# Side-chain swaps in a minibinder against a Maricaulis DUF2794 protein

The target is a DUF2794 domain-containing protein from Maricaulis.

Target sequence: MQSLSPFAKRKPDPVMWNRRELDAILRVYGRFVAQGEWKDYAIDGLRTEAVFSIFRRASEVPMFTVVKTPADTNRQGQYKVIAMSGQILKRGNDLTQVMKVFEKKKFQVID

Starting binder sequence: SGKFKTYEEYLKWKRKVKILENQIKDLKDFIKKNEKRLKKTKSKYQREPIIQIIEFFKGELKEAIEKYKRVLKEG

Predicted structure:
């Protein structure tokens, strides 16, 4: 029987969105929900990244994903928005600025 | 409130009212779905984001209701 040391390694916590980061996502996501354009979301914390998935309909395939990869902070930036095609639409270290990709006319409902 | 000068102005107002009613319904449904989701969720890591989402959308709902009341006074 193996004894457990008080210093035994435990699994690293997953990468998760903090409150400020989720607020930045919700300020954009909320407009699309209120307009009936985006119907659901999923949040996943993985070993290397946090993911916020955006669904236009209650379907299995996300329309967009917002991803935080902290290891990329000193490269192209830790935040990115990815389209269903896999194309990176915008990337950077300022999540509020990255989320502004959704301010382009092609994503807006015009009254 | 005043009467509209044209039928087009009246129709624009009716459309604005309907849009707000639909937004309020969608926000209420979304909040209700997430409250149910929270009841079924045990993990702390998963519960905290859901709580924040519910808080956020309750604020959005309050703002939508306030706007709706203002728009109704125009007609």
């Amino acid at each position: 029987m193996q004894s457990l040391s008080p210093f035994a390694k435990r699994k690293p916590d997953p990468v998760m969105w903090n409150r400020r980061e989720l607020d930045a996502i919700l300020r954009v996501y909320g407009r699309f929900v209120a307009q009936g354009e985006w119907k659901d979301y999923a949040i996943d914390g993985l070993r290397t990244e946090a993911v916020f998935s955006i669904f236009r309909r209650a379907s299995e395939v996300p329309m967009f994903t917002v991803v935080k990869t902290p290891a990329d902070t000193n490269r192209q930036g830790q935040y990115k928005v990815i389209a269903m095609s896999g194309q990176i639409l915008k990337r950077g270290n300022d999540l509020t600025q990255v989320m502004k990709v959704f301010e382009k006319k092609k994503f807006q409902v015009i009254d | 409130s005043g009467k509209f000068k044209t039928y087009e102005e009246y129709l624009k107002w009716k459309r604005k009212v309907k849009i707000l009613e639909n937004q309020i319904k969608d926000l209420k449904d979304f909040i209700k779905k997430n409250e149910k989701r929270l009841k079924k969720t045990k993990s702390k890591y998963q519960r905290e984001p859901i709580i924040q989402i519910i808080e956020f959308f309750k604020g959005e709902l309050k703002e939508a209701i306030e706007k709706y009341k203002r728009v109704l006074k125009e007609g």

Every structure and binding outcome here comes from computation, not from experiment.

## The patch around target Y29 and V33

Trial 1 makes F57->W in the binder's second helix, where F57 rests against target Y29, G30 and V33. Computed binding goes down sharply. W57 keeps Y29 and V33 but loses G30. In the first helix, binder Q23 gains a hydrogen bond to the target's A34 backbone, while binder L27 leaves A34 and binder F30 leaves Y29 and V33. The larger ring may displace its neighbours.

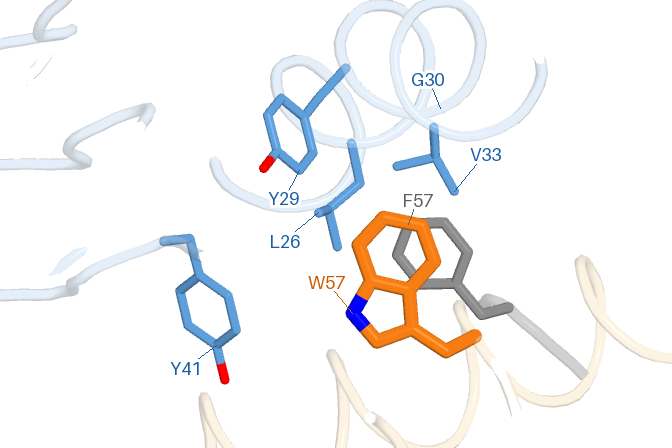
F57->W beside target Y29, G30 and V33, with the old side chain gray, the new one orange and target residues blue. These views use one predicted model apiece and draw its polar contacts as dashes; the text counts only contacts that most of the models share.

Trial 2 applies F30->H + K33->M to the starting design's first helix. F30 touches target Y29, V33 and Y41, while K33 hydrogen-bonds to the target's K39 backbone and forms a salt bridge with D40. The pair ranks higher and becomes the best design so far. H30 keeps Y29 and V33, drops Y41, and hydrogen-bonds to Y29 and the K39 backbone; M33 lies against D40. Histidine's mix of packing and hydrogen bonding may help, though neither swap can be credited alone.

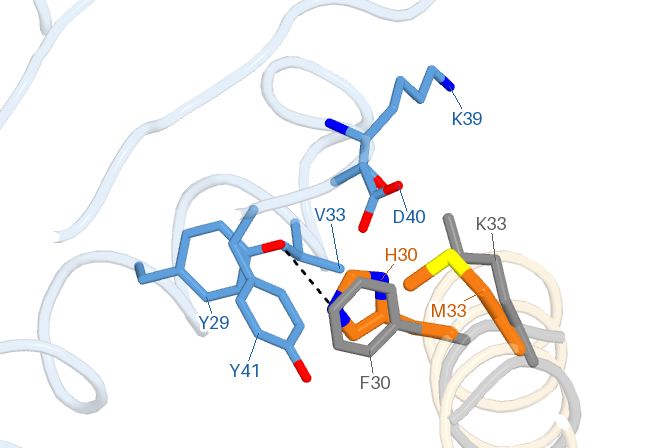
F30->H + K33->M with target Y29, V33, K39, D40 and Y41.

Trial 3, H30->M + F57->S, replaces both binder rings that meet target Y29 and V33. The result is a large predicted loss. M30 only grazes Y29, S57 has no lasting contact, and binder L27 leaves target A34, although binder F56 reaches target G30. A flexible chain and a small polar one probably leave this patch poorly covered.

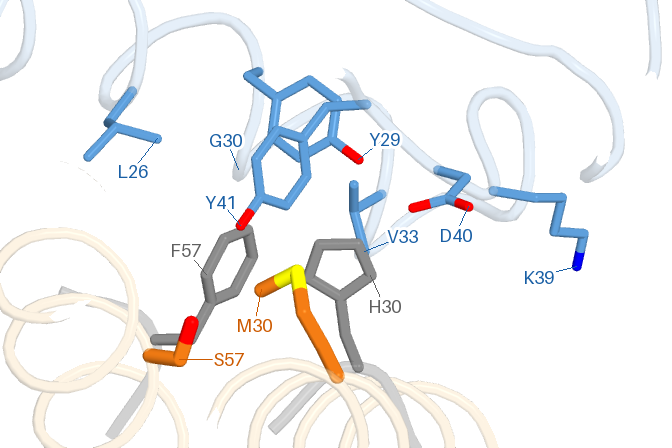
H30->M + F57->S near target Y29, G30 and V33.

## The target helix from R19 to A34

Trial 4 tests Q52->L + E55->F in the second helix. Q52 touches target R19 and L22 and hydrogen-bonds to D23 and the R19 backbone; E55 forms a salt bridge with R19. The variant scores below the best design so far. L52 retains the packing without the hydrogen bonds, F55 finds no steady partner, and binder H30 picks up target Y41. This charged stretch seems to prefer polar partners.

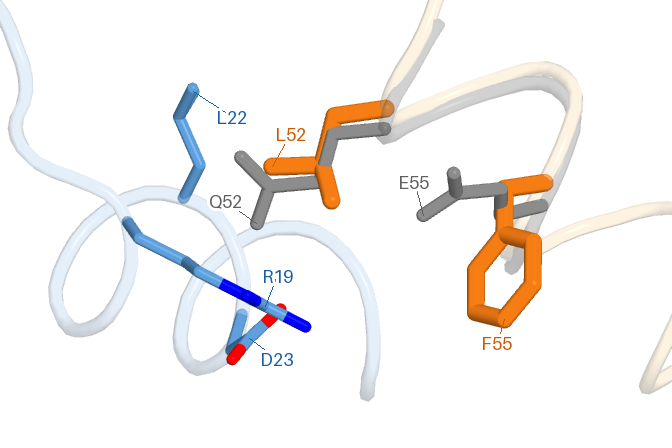
Q52->L + E55->F beside target R19, L22 and D23.

Trial 5 makes Q23->W in the first helix, where the glutamine lies against target A34. Predicted affinity is much lower. W23 still meets A34 and binder F56 gains target G30, but binder L27, H30 and F57 lose their packing against target A34, Y29 and G30, respectively. The added bulk likely shifts how the binder sits.

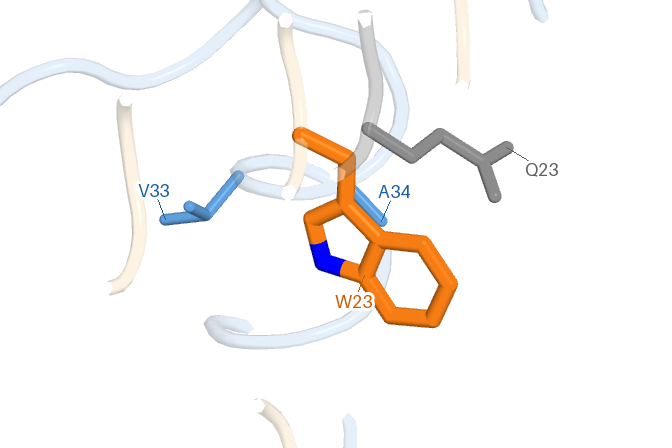
Q23->W next to target V33 and A34.

## Target Y29, Y41 and the neighbouring loops

Trial 6 combines H30->I + Y45->M. H30 packs against target Y29 and V33 and hydrogen-bonds to Y29 and the K39 backbone; Y45, in the second helix, covers target loop residues P14 and M16. This design ranks far lower. Both replacements keep the packing, but I30 makes neither hydrogen bond. Binder L27 also loses target A34, while binder D26 gains a salt bridge to target K39. The missing hydrogen bonds are a plausible cause, though M45 may contribute.

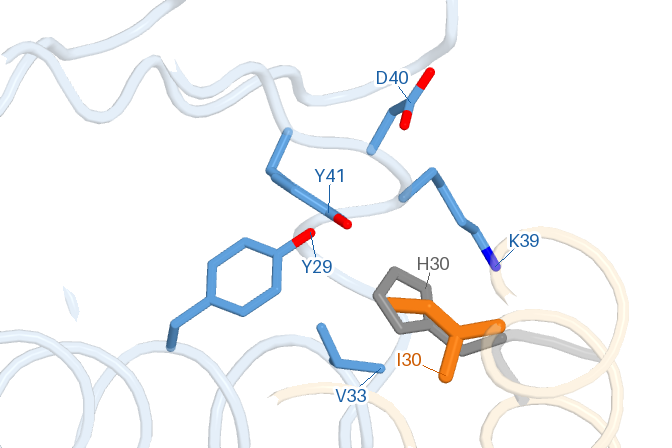
H30->I among target Y29, V33 and K39.

Trial 7 introduces I53->F + F57->D in the second helix. I53 sits against target L26 and Y41, and F57 against target Y29, G30 and V33. Computed binding goes down steeply. The binder cannot be placed reliably, so its new contacts are unknown. A charge on this nonpolar surface could be costly, as could crowding at position 53.

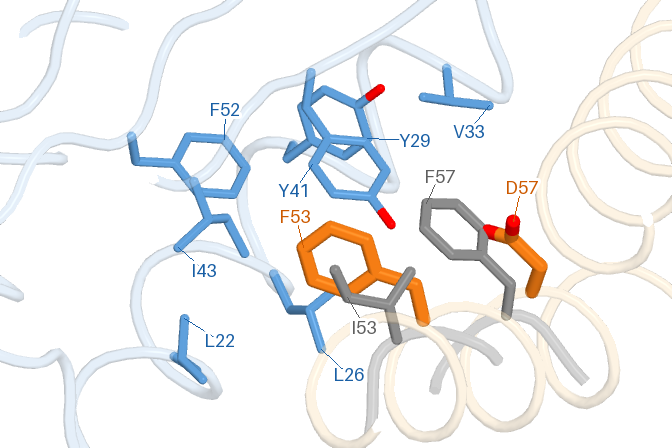
I53->F + F57->D with target L26, Y29, V33 and Y41.

Trial 8 makes D26->N in the first helix, where the aspartate only brushes target V33, A34, Q35 and G36. The swap brings a predicted gain and joins H30 and M33 in the best design so far. N26 packs against A34 and hydrogen-bonds to its backbone. Carbonyls are often exposed where a helix ends, so an amide that donates hydrogen bonds probably suits this spot better than a negative charge.

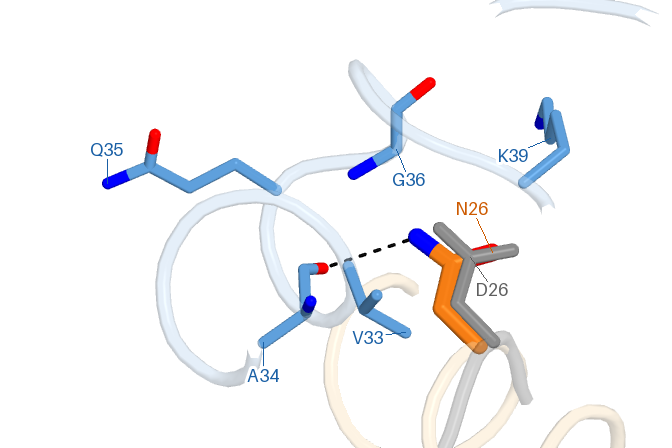
D26->N beside target V33, A34, Q35 and G36.

Trial 9 tests H30->R. In the updated design, H30 touches target Y29 and V33 and hydrogen-bonds to Y29. The variant scores far below the best design so far. R30 keeps V33 and bonds to the target's K39 backbone but loses Y29, and binder F57 comes off target G30. Arginine may be too long to engage Y29, and the backbone bond apparently cannot compensate.

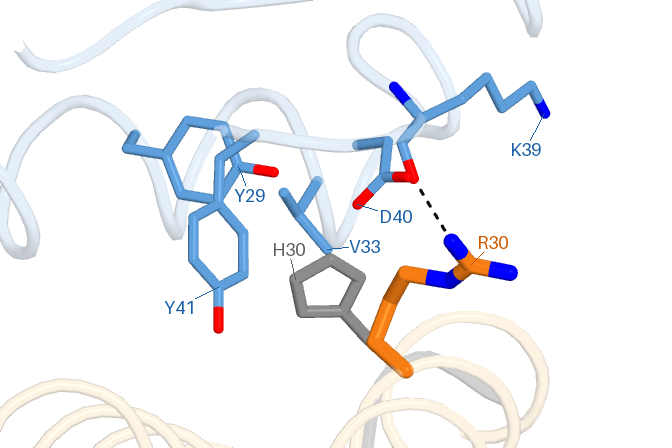
H30->R with target Y29, V33 and K39.

Trial 10 pairs R37->Y + I53->W. R37, in the first helix, forms a salt bridge with target D40 and a hydrogen bond with Y41; I53 contacts target L26 and Y41. The predicted loss is large. Y37 hydrogen-bonds to D40 and leans on Y41, while W53 spreads across target I25, L26, Y29, Y41 and F52. Packing grows elsewhere too, yet binder Q52 loses target L22 and D23, and binder E55 loses its bridge to target R19. The extra packing seems not to repay the lost polar contacts; either swap could be responsible.

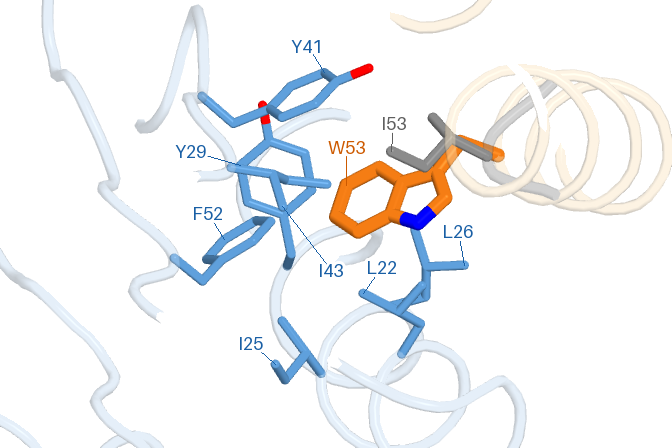
I53->W among target I25, L26, Y29, Y41 and F52.

## Around target R27 and D111

Trial 11, F56->Y, adds a hydroxyl to a second-helix ring lying on target L26 and R27. Computed binding is about the same, and F56 stays. Y56 touches only L26, and binder Y45 loses target M16. The contacts do not explain why these losses matter so little.

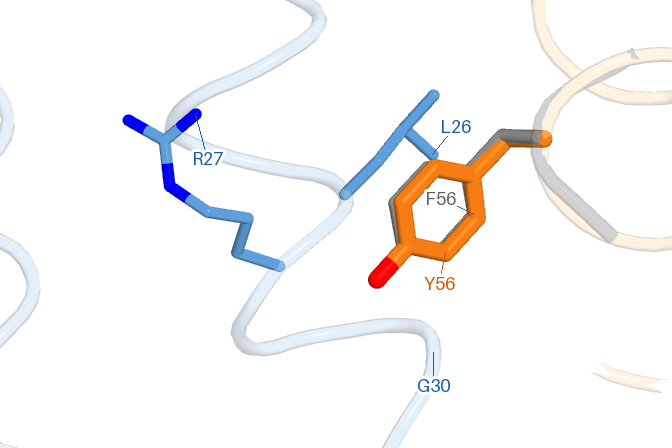
F56->Y near target L26, R27 and G30.

Trial 12 makes I19->T in the first helix, where the isoleucine just reaches the target's last residue, D111. The ranking is essentially unchanged, so I19 remains. T19 has no persistent target contact, suggesting that this position contributes little.

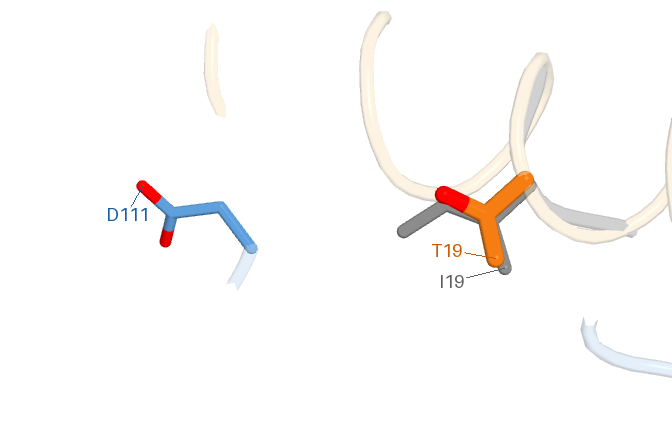
I19->T beside target D111.

## From target Y29 to the K39–Y41 strand

Trial 13 tries M33->L, replacing a side chain that rests on target D40. Predicted affinity holds roughly level, and M33 is retained. L33 only skims target K39 and D40, so methionine's packing here is probably of minor value.

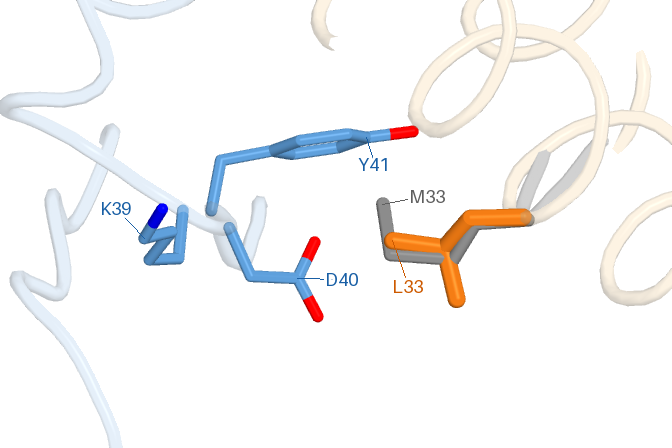
M33->L alongside target K39, D40 and Y41.

Trial 14, Q23->N, shortens the binder amide that touches target A34. It scores about even with the best design so far and is not carried forward. N23 still meets A34, which suggests that either modest amide fits here.

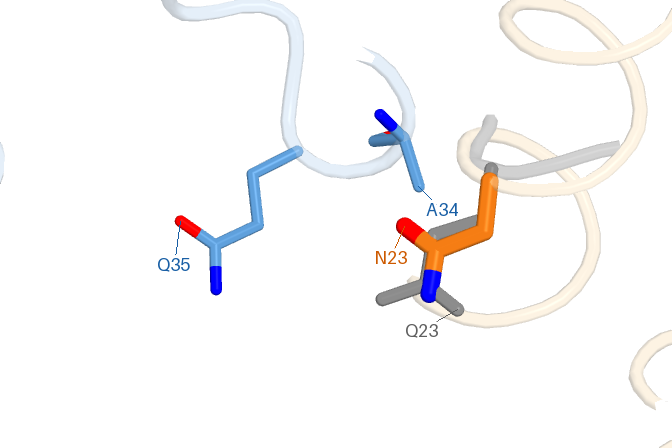
Q23->N next to target A34 and Q35.

Trial 15 makes I50->L in the second helix, where I50 has only glancing contact with target Y41. There is no clear predicted gain or loss, and I50 stays. L50 is similarly peripheral. Binder R37 loses its hydrogen bond to Y41, hinting that this bond is dispensable.

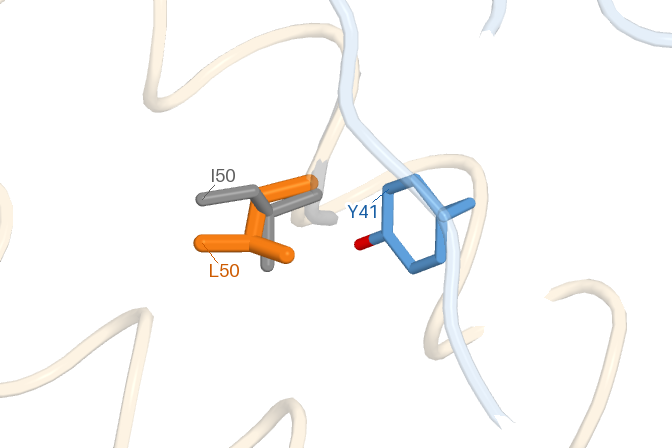
I50->L near target Y41.

Trial 16 tests H30->D, replacing the ring that contacts target V33 and both packs against and hydrogen-bonds to Y29. Predicted affinity is lower, so H30 is kept. D30 retains only V33. Like methionine, isoleucine and arginine here, it lacks the Y29 hydrogen bond, which likely contributes to the drop.

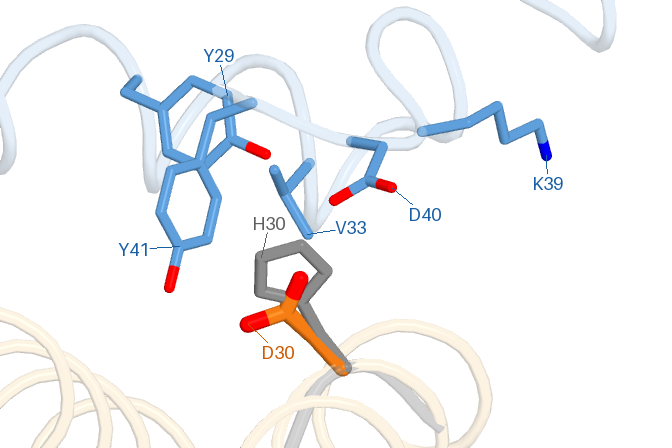
H30->D with target Y29, V33 and K39.

## The whole interface

The best design overall comes from trial 8 and carries D26->N + F30->H + K33->M. It ranks far higher than the start, and its interface is predicted with confidence.

Final binder sequence: SGKFKTYEEYLKWKRKVKILENQIKNLKDHIKMNEKRLKKTKSKYQREPIIQIIEFFKGELKEAIEKYKRVLKEG

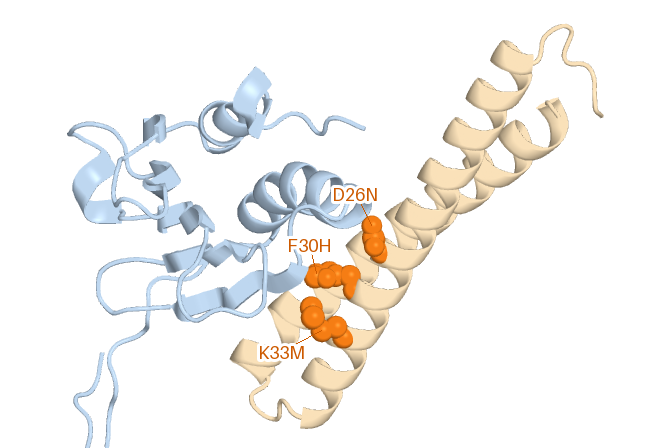
The final complex, with the target pale blue, the binder pale orange and the changed side chains N26, H30 and M33 as orange spheres.

The predictions favor a nonpolar centre, with binder I53, F56 and F57 covering the target helix from L26 to V33 and nearby Y41. Position 57 does best with phenylalanine among the residues tried, while 56 also accepts tyrosine. Beside this centre, they favor compact hydrogen-bonding side chains: histidine at binder position 30 for target Y29, and asparagine at 26 for the target's A34 backbone.

They also favor keeping binder Q52 and E55 opposite target R19 and D23, and binder R37 opposite target D40, although these, like I53, are tested only in paired swaps. The modest changes tried at binder positions 19, 23, 33 and 50 make little difference. The predictions argue against tryptophan at 23 or 57, against replacing H30, and, less certainly, against larger rings at 53, small or charged residues at 57, and trading polar pairings for hydrophobic bulk.